A methionine sat among acidic neighbours on one helix of the target, an MmcQ/YjbR family DNA-binding protein, forming a nonpolar spot in an otherwise highly charged stretch. The binder was a nanobody covering this helix and a second one nearby. All complexes described here were modelled, and the outcomes were predicted from those models rather than measured.

Target sequence: MARPLRRGQRDAQGRHGSGLLGTSPMTYEEMRAIVLAFPGAEEGKSYGKPAFLVNGKFFTRLRREDQSLVLMDVSFDEREMLMEAEPGTFHITPHYKDYPSVLARMATLHPGSFRNFLERRFRKIAKKAALKAWEAGQD

Starting nanobody: QVQLQESGGGLVQPGGSLRLSCAASGSISSVNYFGWYRQPPGKQREWVATILNNGITYYADSVKGRFAISRDNAKNTVYLQMNDLKPEDTAVYYCNARGSSLNSWGQGTQVTVSS

This is the structural model for those sequences.
């Protein structure tokens, strides 16, 4: 007997109804799909390195060095909290220490957390029309 | 911009439970996450739990398995369910709302765990 999974219900930990998305490593393809679902998000370069952009501005990128995603607009206090809560996921290097950002290892970062950080950055850098389009799709 | 009002603190015996509430009003759309912090007597304020806008939660090691943070979006209220309370949980508990240009704190609510 197989009971179909019906819906995109999410428990308090952000896990999808299938359960596997919340416990499996996020693949490059899944990460890319999440990023490019934001209106106007596109692949490009930032300081000569592959990156995702919104409105011509840095959105995020995957670091080849440690397979970590660069999450912008994360305050120093929030970064410290995240690194305490999930040190296997969140970390920082000297290059990013003085910027309001945190690095998150793609293999352990929850997709829902990734979307939430991207949403924050998107709201800050997107043009008005793209933000309106995205907000209309959220309800 | 965001106002926070805590309630639900009190005196409870070890092993008991309390639920703290944090009613939020104002520019809620500017909040990236809500958190609970606590300040034990004579100590610095320490982080307890966080809930992101999408419902994902994080906990300090000292409270994992005993405390649960949640929110009711319809009421703009964040909760902290505290179970199996211990004397070391005695503190003033503060609700916090954070955003890009936002760092709002409630007034605090006293929780005392004593026999």
């Amino acid at each position: 007997m197989a009971r179909p999974l019906r819906r995109g219900q999410r428990d308090a930990q952000g896990r999808h109804g299938s359960g596997l998305l919340g416990t499996s490593p996020m693949t490059y393809e899944e990460m890319r799909a999440i990023v490019l679902a934001f209106p106007g998000a596109e692949e490009g370069k930032s300081y000569g390195k592959p990156a995702f952009l919104v409105n011509g501005k840095f959105f995020t990128r995957l670091r080849r060095e440690d397979q970590s995603l660069v999450l912008m607009d994360v305050s120093f206090d929030e970064r410290e909290m995240l690194m305490e809560a999930e040190p296997g996921t969140f970390h920082i290097t000297p290059h990013y220490k003085d910027y309001p950002s945190v690095l998150a290892r793609m293999a352990t970062l929850h997709p829902g957390s990734f979307r939430n950080f991207l949403e924050r950055r998107f709201r800050k850098i997107a043009k008005k029309a793209a933000l309106k389009a995205w907000e209309a799709g959220q309800d | 911009q965001v106002q926070l009002q805590e309630s639900g603190g009190g005196l409870v015996q070890p092993g008991g439970s309390l639920r703290l509430s944090c009613a939020a009003s104002g520019s809620i759309s500017s909040v990236n996450y809500f958190g609970w912090y606590r300040q034990p007597p004579g100590k610095q304020r320490e982080w307890v739990a966080t809930i992101l806008n999408n419902g994902i939660t994080y906990y300090a090691d000292s409270v994992k398995g005993r405390f649960a943070i949640s929110r009711d979006n319809a009421k703009n209220t964040v909760y902290l369910q505290m179970n199996d309370l211990k004397p070391e949980d005695t503190a003033v508990y503060y609700c916090n709302a954070r955003g890009s240009s936002l760092n709002s704190w409630g007034q605090g609510t006293q929780v005392t765990v004593s026999s």

Numbering runs sequentially along each chain and follows no antibody scheme. The methionine, target Met81, lay against the binder's framework Trp47 and CDR2 Thr50. The rest of CDR2 reached from target Leu82, Ala85, Glu86 and Phe90 to the helix bearing Ser113 and Asn116. Each step mutated the reference, meaning the best design so far, initially the starting nanobody.

## Step 1: L52S, G55R, Y58W

These mutations all fell in CDR2. Leu52 had rested on target Asn116, Gly55 had no regular partner, and Tyr58 had touched target Leu82, Ala85, Glu86 and Phe90 while hydrogen bonding to Ser113. The variant ranked lower and could not be placed reliably. Tryptophan lacks the tyrosine hydroxyl, a possible cost, although the other mutations may also have mattered.

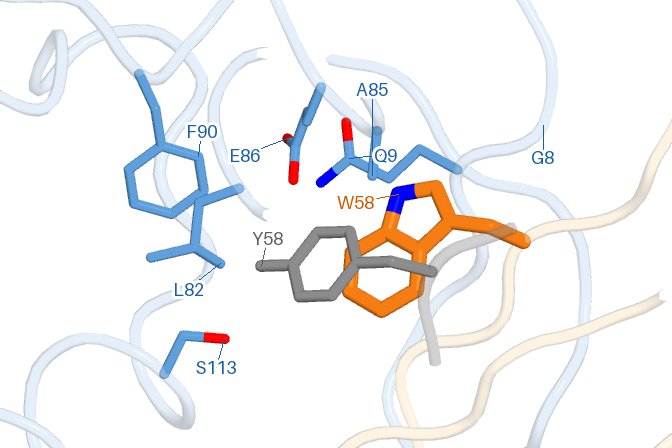
Y58W near target Leu82, Phe90 and Ser113, with the old side chain gray, the new one orange and target residues blue. Throughout, dashed lines are the polar contacts of just the one model drawn; the description keeps to bonds found in a majority of the models.

## Step 2: Y33N, L52R

The binder's CDR1 Tyr33 had lain against target Glu78, and Leu52 against Asn116. Predicted affinity decreased, and the binding geometry became uncertain. Asparagine may have covered too little surface, or arginine may have fitted poorly beside a helix already carrying arginines.

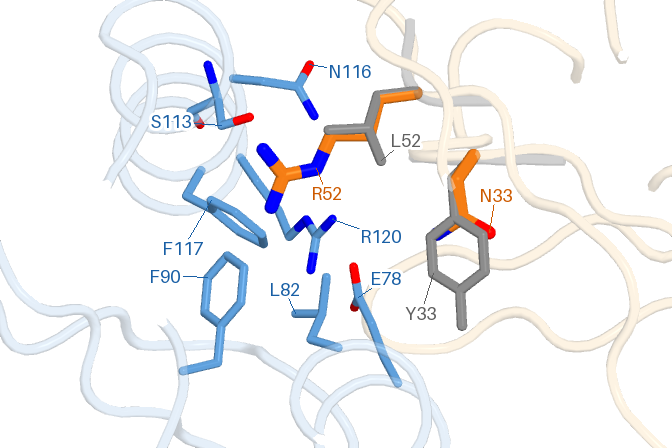
L52R and Y33N, laid onto the reference pose, near target Glu78, Asn116 and Arg120.

## Step 3: N53Y, G55Q

In the CDR2 turn, Asn53 had only grazed target Asn116, and Gly55 had made no lasting contact. Replacing both was predicted to weaken binding. No dependable pose emerged, and the old contacts explain little. Asparagine and glycine readily adopt tight turn conformations, so loop shape may have suffered.

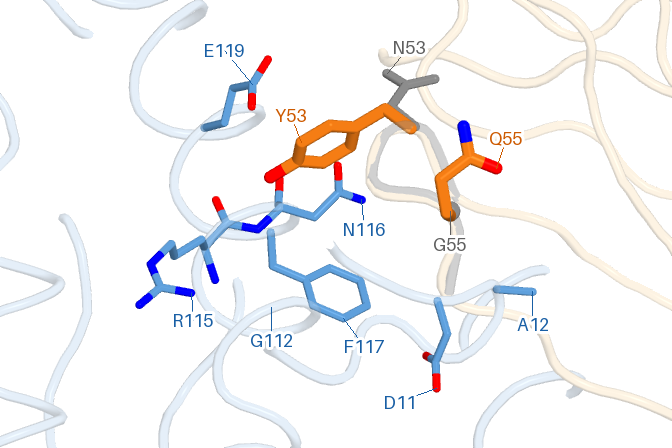
N53Y and G55Q, overlaid on the reference pose, near target Gly112, Asn116 and Glu119.

## Step 4: Y33N, L52T

Binder Tyr33, the partner of target Glu78, again became asparagine, while Leu52, beside target Asn116, became threonine. This design was inferior by the score and had no trustworthy placement. Since threonine is neutral, added charge was probably not the whole explanation for step 2; both variants gave up a ring and a leucine.

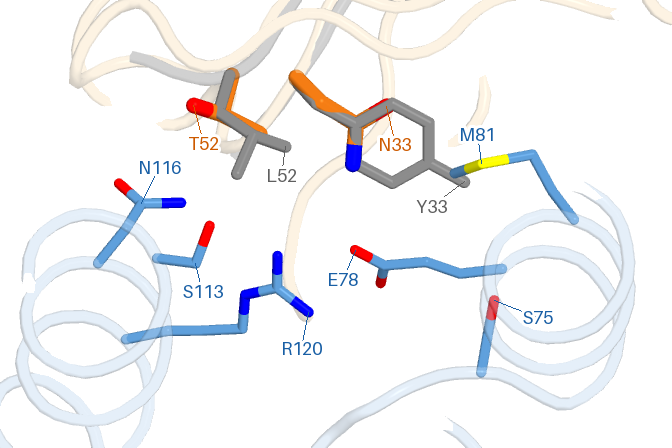
Y33N and L52T, placed on the reference pose, near target Glu78, Met81 and Asn116.

## Step 5: G55S, Y58S

Serine replaced the binder's unengaged Gly55 and its Tyr58, which had covered the target patch around Leu82 and Phe90. The pair was predicted to be damaging, and the pose was unresolved. Serine retains a hydroxyl, but probably could neither fill that patch nor reach target Ser113.

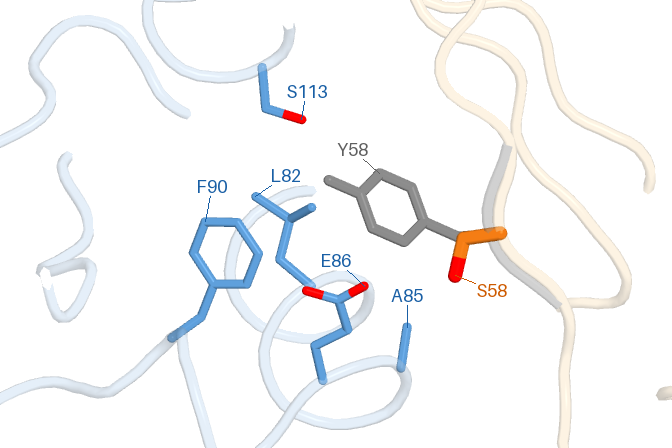
Y58S, superimposed on the reference pose, near target Leu82, Phe90 and Ser113.

## Step 6: L52S, G55W

Binder Leu52, which had touched target Asn116, was shortened, and the partnerless Gly55 received a bulky ring. The result ranked lower. With no reliable complex to inspect, lost leucine packing and a strained turn both remained plausible causes.

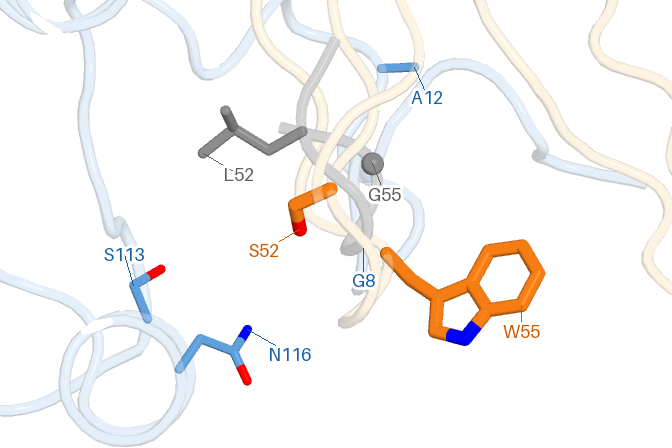
G55W and L52S with target Ala12, Ser113 and Asn116.

## Step 7: Y33R, I56R, T57I

In the reference, binder Tyr33 met target Glu78, Ile56 sat on Gly112 and Ser113, and Thr57 brushed Ala12. With all three mutated, predicted affinity decreased. Arg33 might in principle have paired with Glu78, but no credible pose supported this. Flexible, charged arginines were perhaps poor substitutes for ring and hydrocarbon packing.

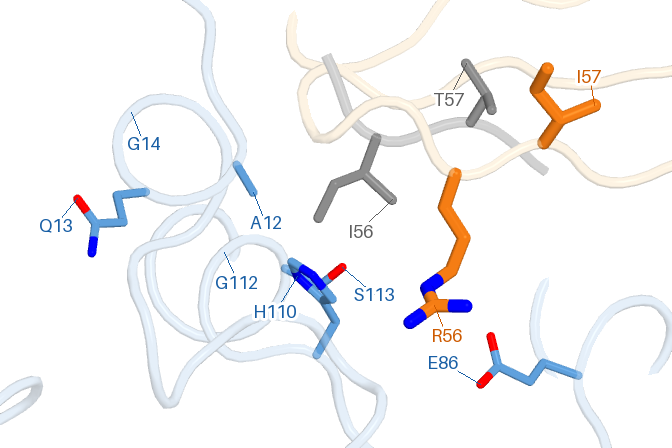
I56R and T57I with target Ala12, Gly112 and Ser113.

## Step 8: N32W, N54Y, S100E

Each CDR received one mutation. Asn32 had touched target Arg120, Asn54 had contacted Asn116 and hydrogen bonded to the Gly112 backbone, and Ser100 had lacked a steady partner. The variant ranked far higher and became the reference.

In a shifted pose, Trp32 lay against target Asp73 and Arg120, Tyr54 packed along Arg115 and Asn116 and hydrogen bonded to Glu119, and Glu100 formed a salt bridge with Lys124. Elsewhere in the binder, Leu52 reached target Phe117, Ile56 reached His110, and Asn53 gained a backbone hydrogen bond to Asn116. Binder Arg98 lost its packing against target Asp77 but kept their salt bridge. Broader coverage of the second helix and complementary charge probably helped, though no mutation could be credited alone.

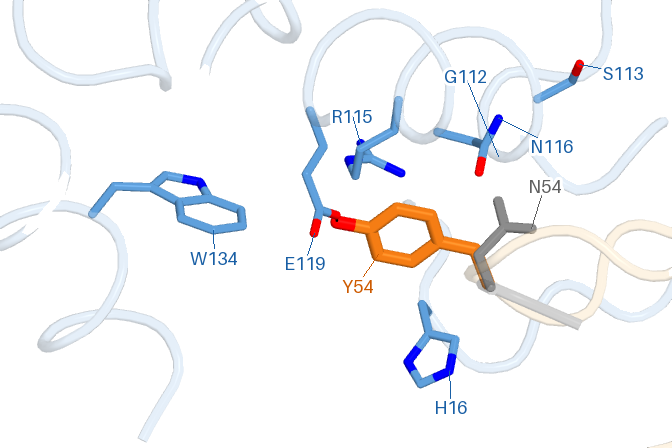
N54Y with target Gly112, Arg115, Asn116 and Glu119.

## Step 9: Y33N, Y58K

Two binder tyrosines were replaced: Tyr33, next to target Glu78, and Tyr58, which spanned the Leu82 patch and bonded to Ser113. Predicted affinity decreased sharply, leaving no convincing pose. Lysine could have been attracted to target Glu86, but any such attraction apparently failed to offset losing the rings.

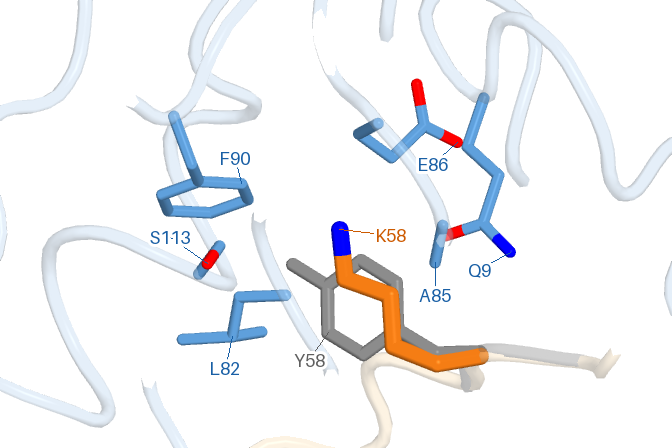
Y58K, laid onto the reference pose, near target Leu82, Glu86 and Phe90.

## Step 10: Y54R, G55Y

Binder Tyr54 had engaged target Arg115, Asn116 and Glu119, whereas Gly55 had no consistent contact. The mutant was inferior by the score. As the pose shifted, Arg54 found no stable partner and Tyr55 merely skimmed target Ala12. Binder Leu52 and Asn53 lost their contacts with Asn116, and Ile56 left His110. Repulsion from target Arg115 may have contributed, and a tyrosine one position along did not restore the packing.

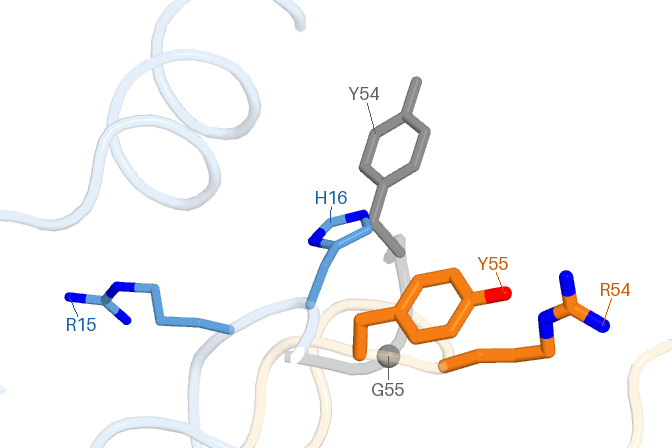
Y54R and G55Y near target Arg15 and His16, with the old binder laid onto the new pose.

## Step 11: T50K, N53H, T57L

Within CDR2, Thr50 had rested on target Met81, Asn53 had made the backbone hydrogen bond to Asn116, and Thr57 had no persistent contact. The combination was predicted to be severely damaging, and its placement was uncertain. A long, charged lysine against the nonpolar methionine was a plausible cause, though it was not tested alone.

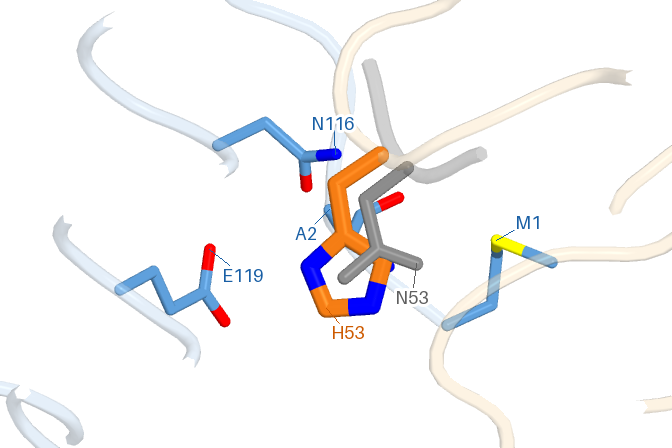
N53H with target Asn116 and Glu119.

## Step 12: W32N, Y54N, I56A

Two binder residues reverted to asparagine: Trp32, from target Asp73 and Arg120, and Tyr54, from Arg115, Asn116 and Glu119. Binder Ile56, which had covered His110, Gly112 and Ser113, became alanine. The design ranked lower. The pose moved, both asparagines resumed their original contacts, and Ala56 scarcely reached Ser113. The smaller side chains probably buried less of the target.

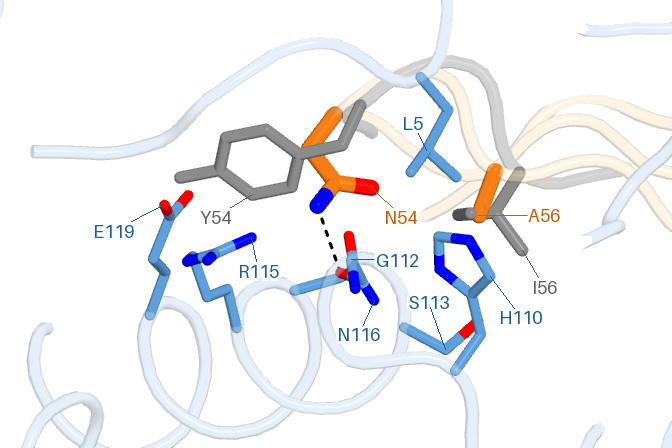
Y54N and I56A with target His110, Gly112, Ser113 and Asn116.

## Step 13: L52Y, I56Q, Y58I

Binder Leu52 had contacted target Asn116 and Phe117, Ile56 the surface around Gly112, and Tyr58 the Leu82 patch and Ser113. These mutations were predicted to weaken binding greatly. The nanobody adopted a different pose, with Tyr52 hydrogen bonded to target Glu86, Gln56 just grazing His110, and Ile58 touching only Ala85 and Glu86. The original side chains seem to have set the binder's orientation together.

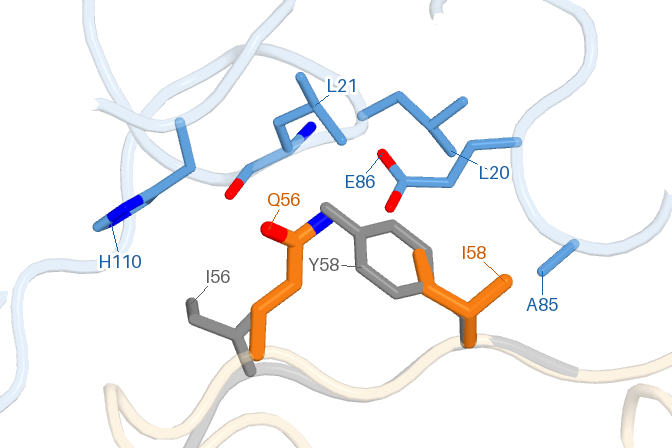
Y58I and I56Q near target Ala85, Glu86 and His110, with the old binder overlaid on the new pose.

## Step 14: N53Y, R98V

Binder Asn53 had formed the backbone hydrogen bond to target Asn116, and CDR3 Arg98 a salt bridge with Asp77. The variant was far inferior by the score. In a shifted pose, Tyr53 leaned on target Glu119 and Val98 had no steady partner, while binder Tyr54 and Ile56 lost Arg115 and His110, respectively. Removing the charge pair and displacing CDR2 could each have been costly.

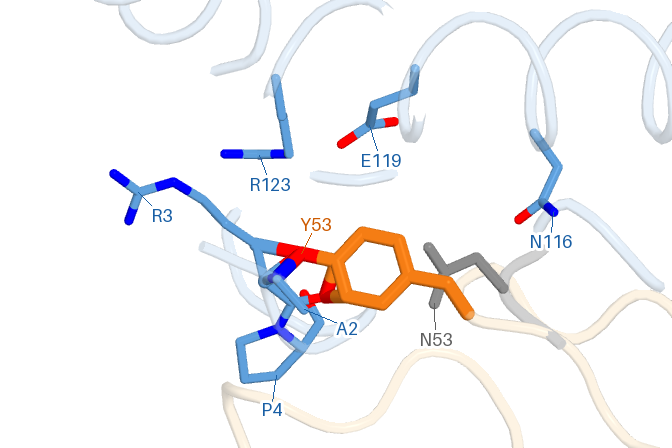
N53Y with target Asn116, Glu119 and Arg123.

## Step 15: I28T, W32E

In CDR1, Ile28 had made no regular target contact, while Trp32 had lain against Asp73 and Arg120. Predicted affinity increased, and both mutations passed into the new reference. The pose shifted, with Glu32 still packed against target Arg120 and now forming salt bridges to both Arg120 and Lys124. Thr28 remained unengaged. Charge complementarity at position 32 was therefore the likelier explanation, although the mutations were never separated.

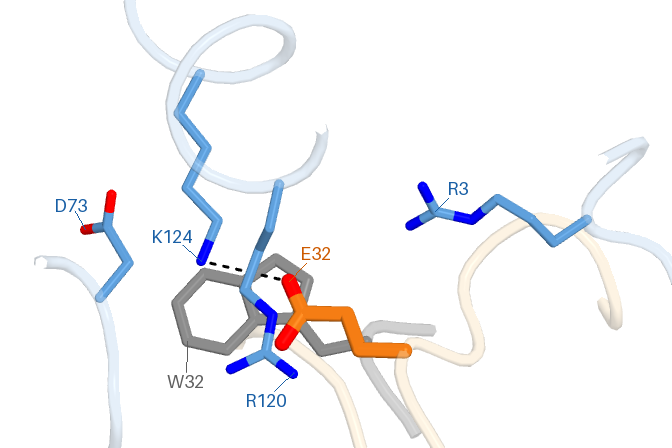
W32E with target Asp73, Arg120 and Lys124.

## Step 16: N53V, I56S, R98K

Binder Asn53 had made its backbone hydrogen bond to target Asn116, Ile56 had covered His110, Gly112 and Ser113, and Arg98 had paired with Asp77. This design ranked far lower and gave no dependable pose. Lysine preserves charge but not arginine's geometry, serine offers less packing surface, and valine may strain a turn; any of these could have contributed.

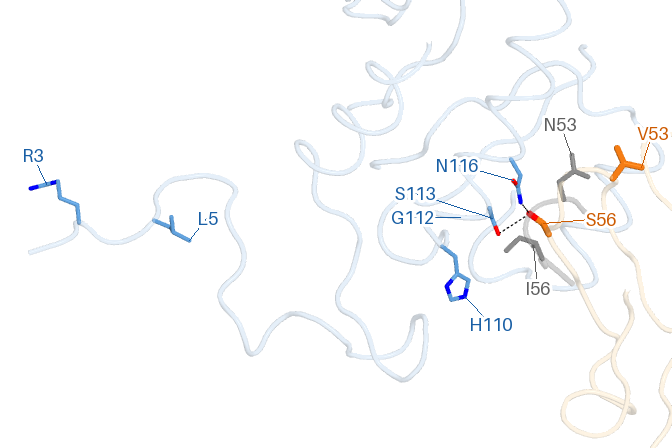
I56S and N53V with target His110, Gly112, Ser113 and Asn116.

## Step 17: V31I, Y33F

In CDR1, Val31, which had no stable target contact, gained a carbon, and Tyr33, beside target Glu78, lost its hydroxyl. The pair was predicted to be highly damaging, and no reliable complex resulted. The earlier contacts do not explain so large an effect. The hydroxyl may have mattered beside the acidic helix, or isoleucine may have disturbed the loop.

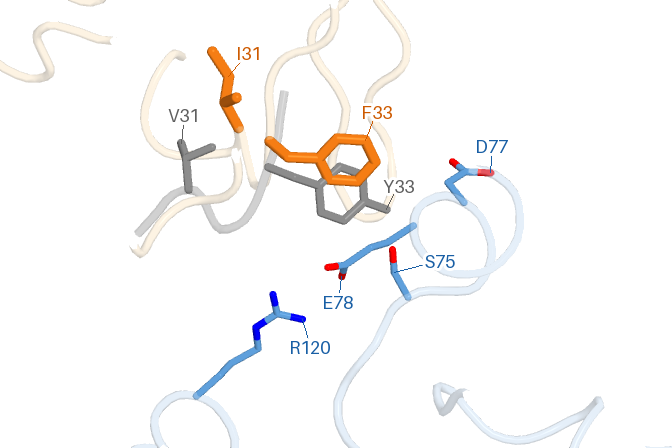
Y33F and V31I with target Ser75, Asp77, Glu78 and Arg120.

## What the predictions favored

The best design came from step 15 and ranked far higher than the start. It carried I28T, N32E, N54Y and S100E, and its interface was modelled with confidence.

Final nanobody: QVQLQESGGGLVQPGGSLRLSCAASGSTSSVEYFGWYRQPPGKQREWVATILNYGITYYADSVKGRFAISRDNAKNTVYLQMNDLKPEDTAVYYCNARGESLNSWGQGTQVTVSS

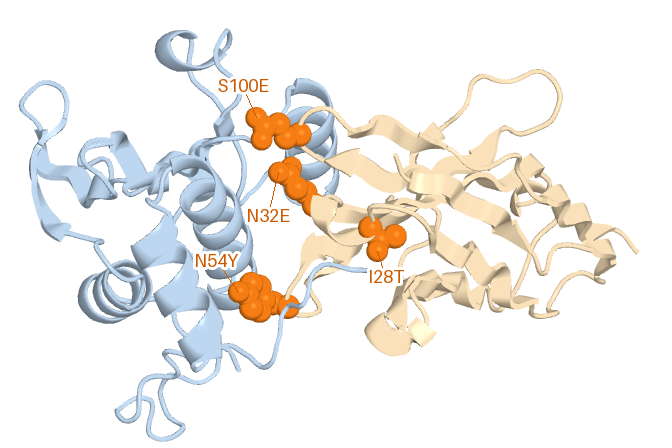
The whole final complex, with the target pale blue, the binder pale orange and side chains that differ from the start as orange spheres.

The predictions favored a packed centre flanked by complementary charges. Glutamates at binder positions 32 and 100 suited target Arg120 and Lys124, while binder Arg98 matched Asp77. Tyrosine at 54 supplied a ring for target Arg115 and Asn116 and a hydrogen bond to Glu119, and tyrosine at 58 similarly served the Leu82 and Phe90 patch and Ser113. The binder's aliphatic Leu52 and Ile56 covered the start of the second helix, Trp47 and Thr50 covered Met81, and Tyr33 met Glu78.

Every variant that replaced binder Tyr33, Thr50, Leu52, Ile56, Tyr58 or Arg98 ranked lower, as did those altering the turn residues Asn53 or Gly55, although each carried several mutations. The predictions thus favored keeping that turn, avoiding charged or smaller side chains in the packed centre, and presenting acidic ones to the target's basic edge.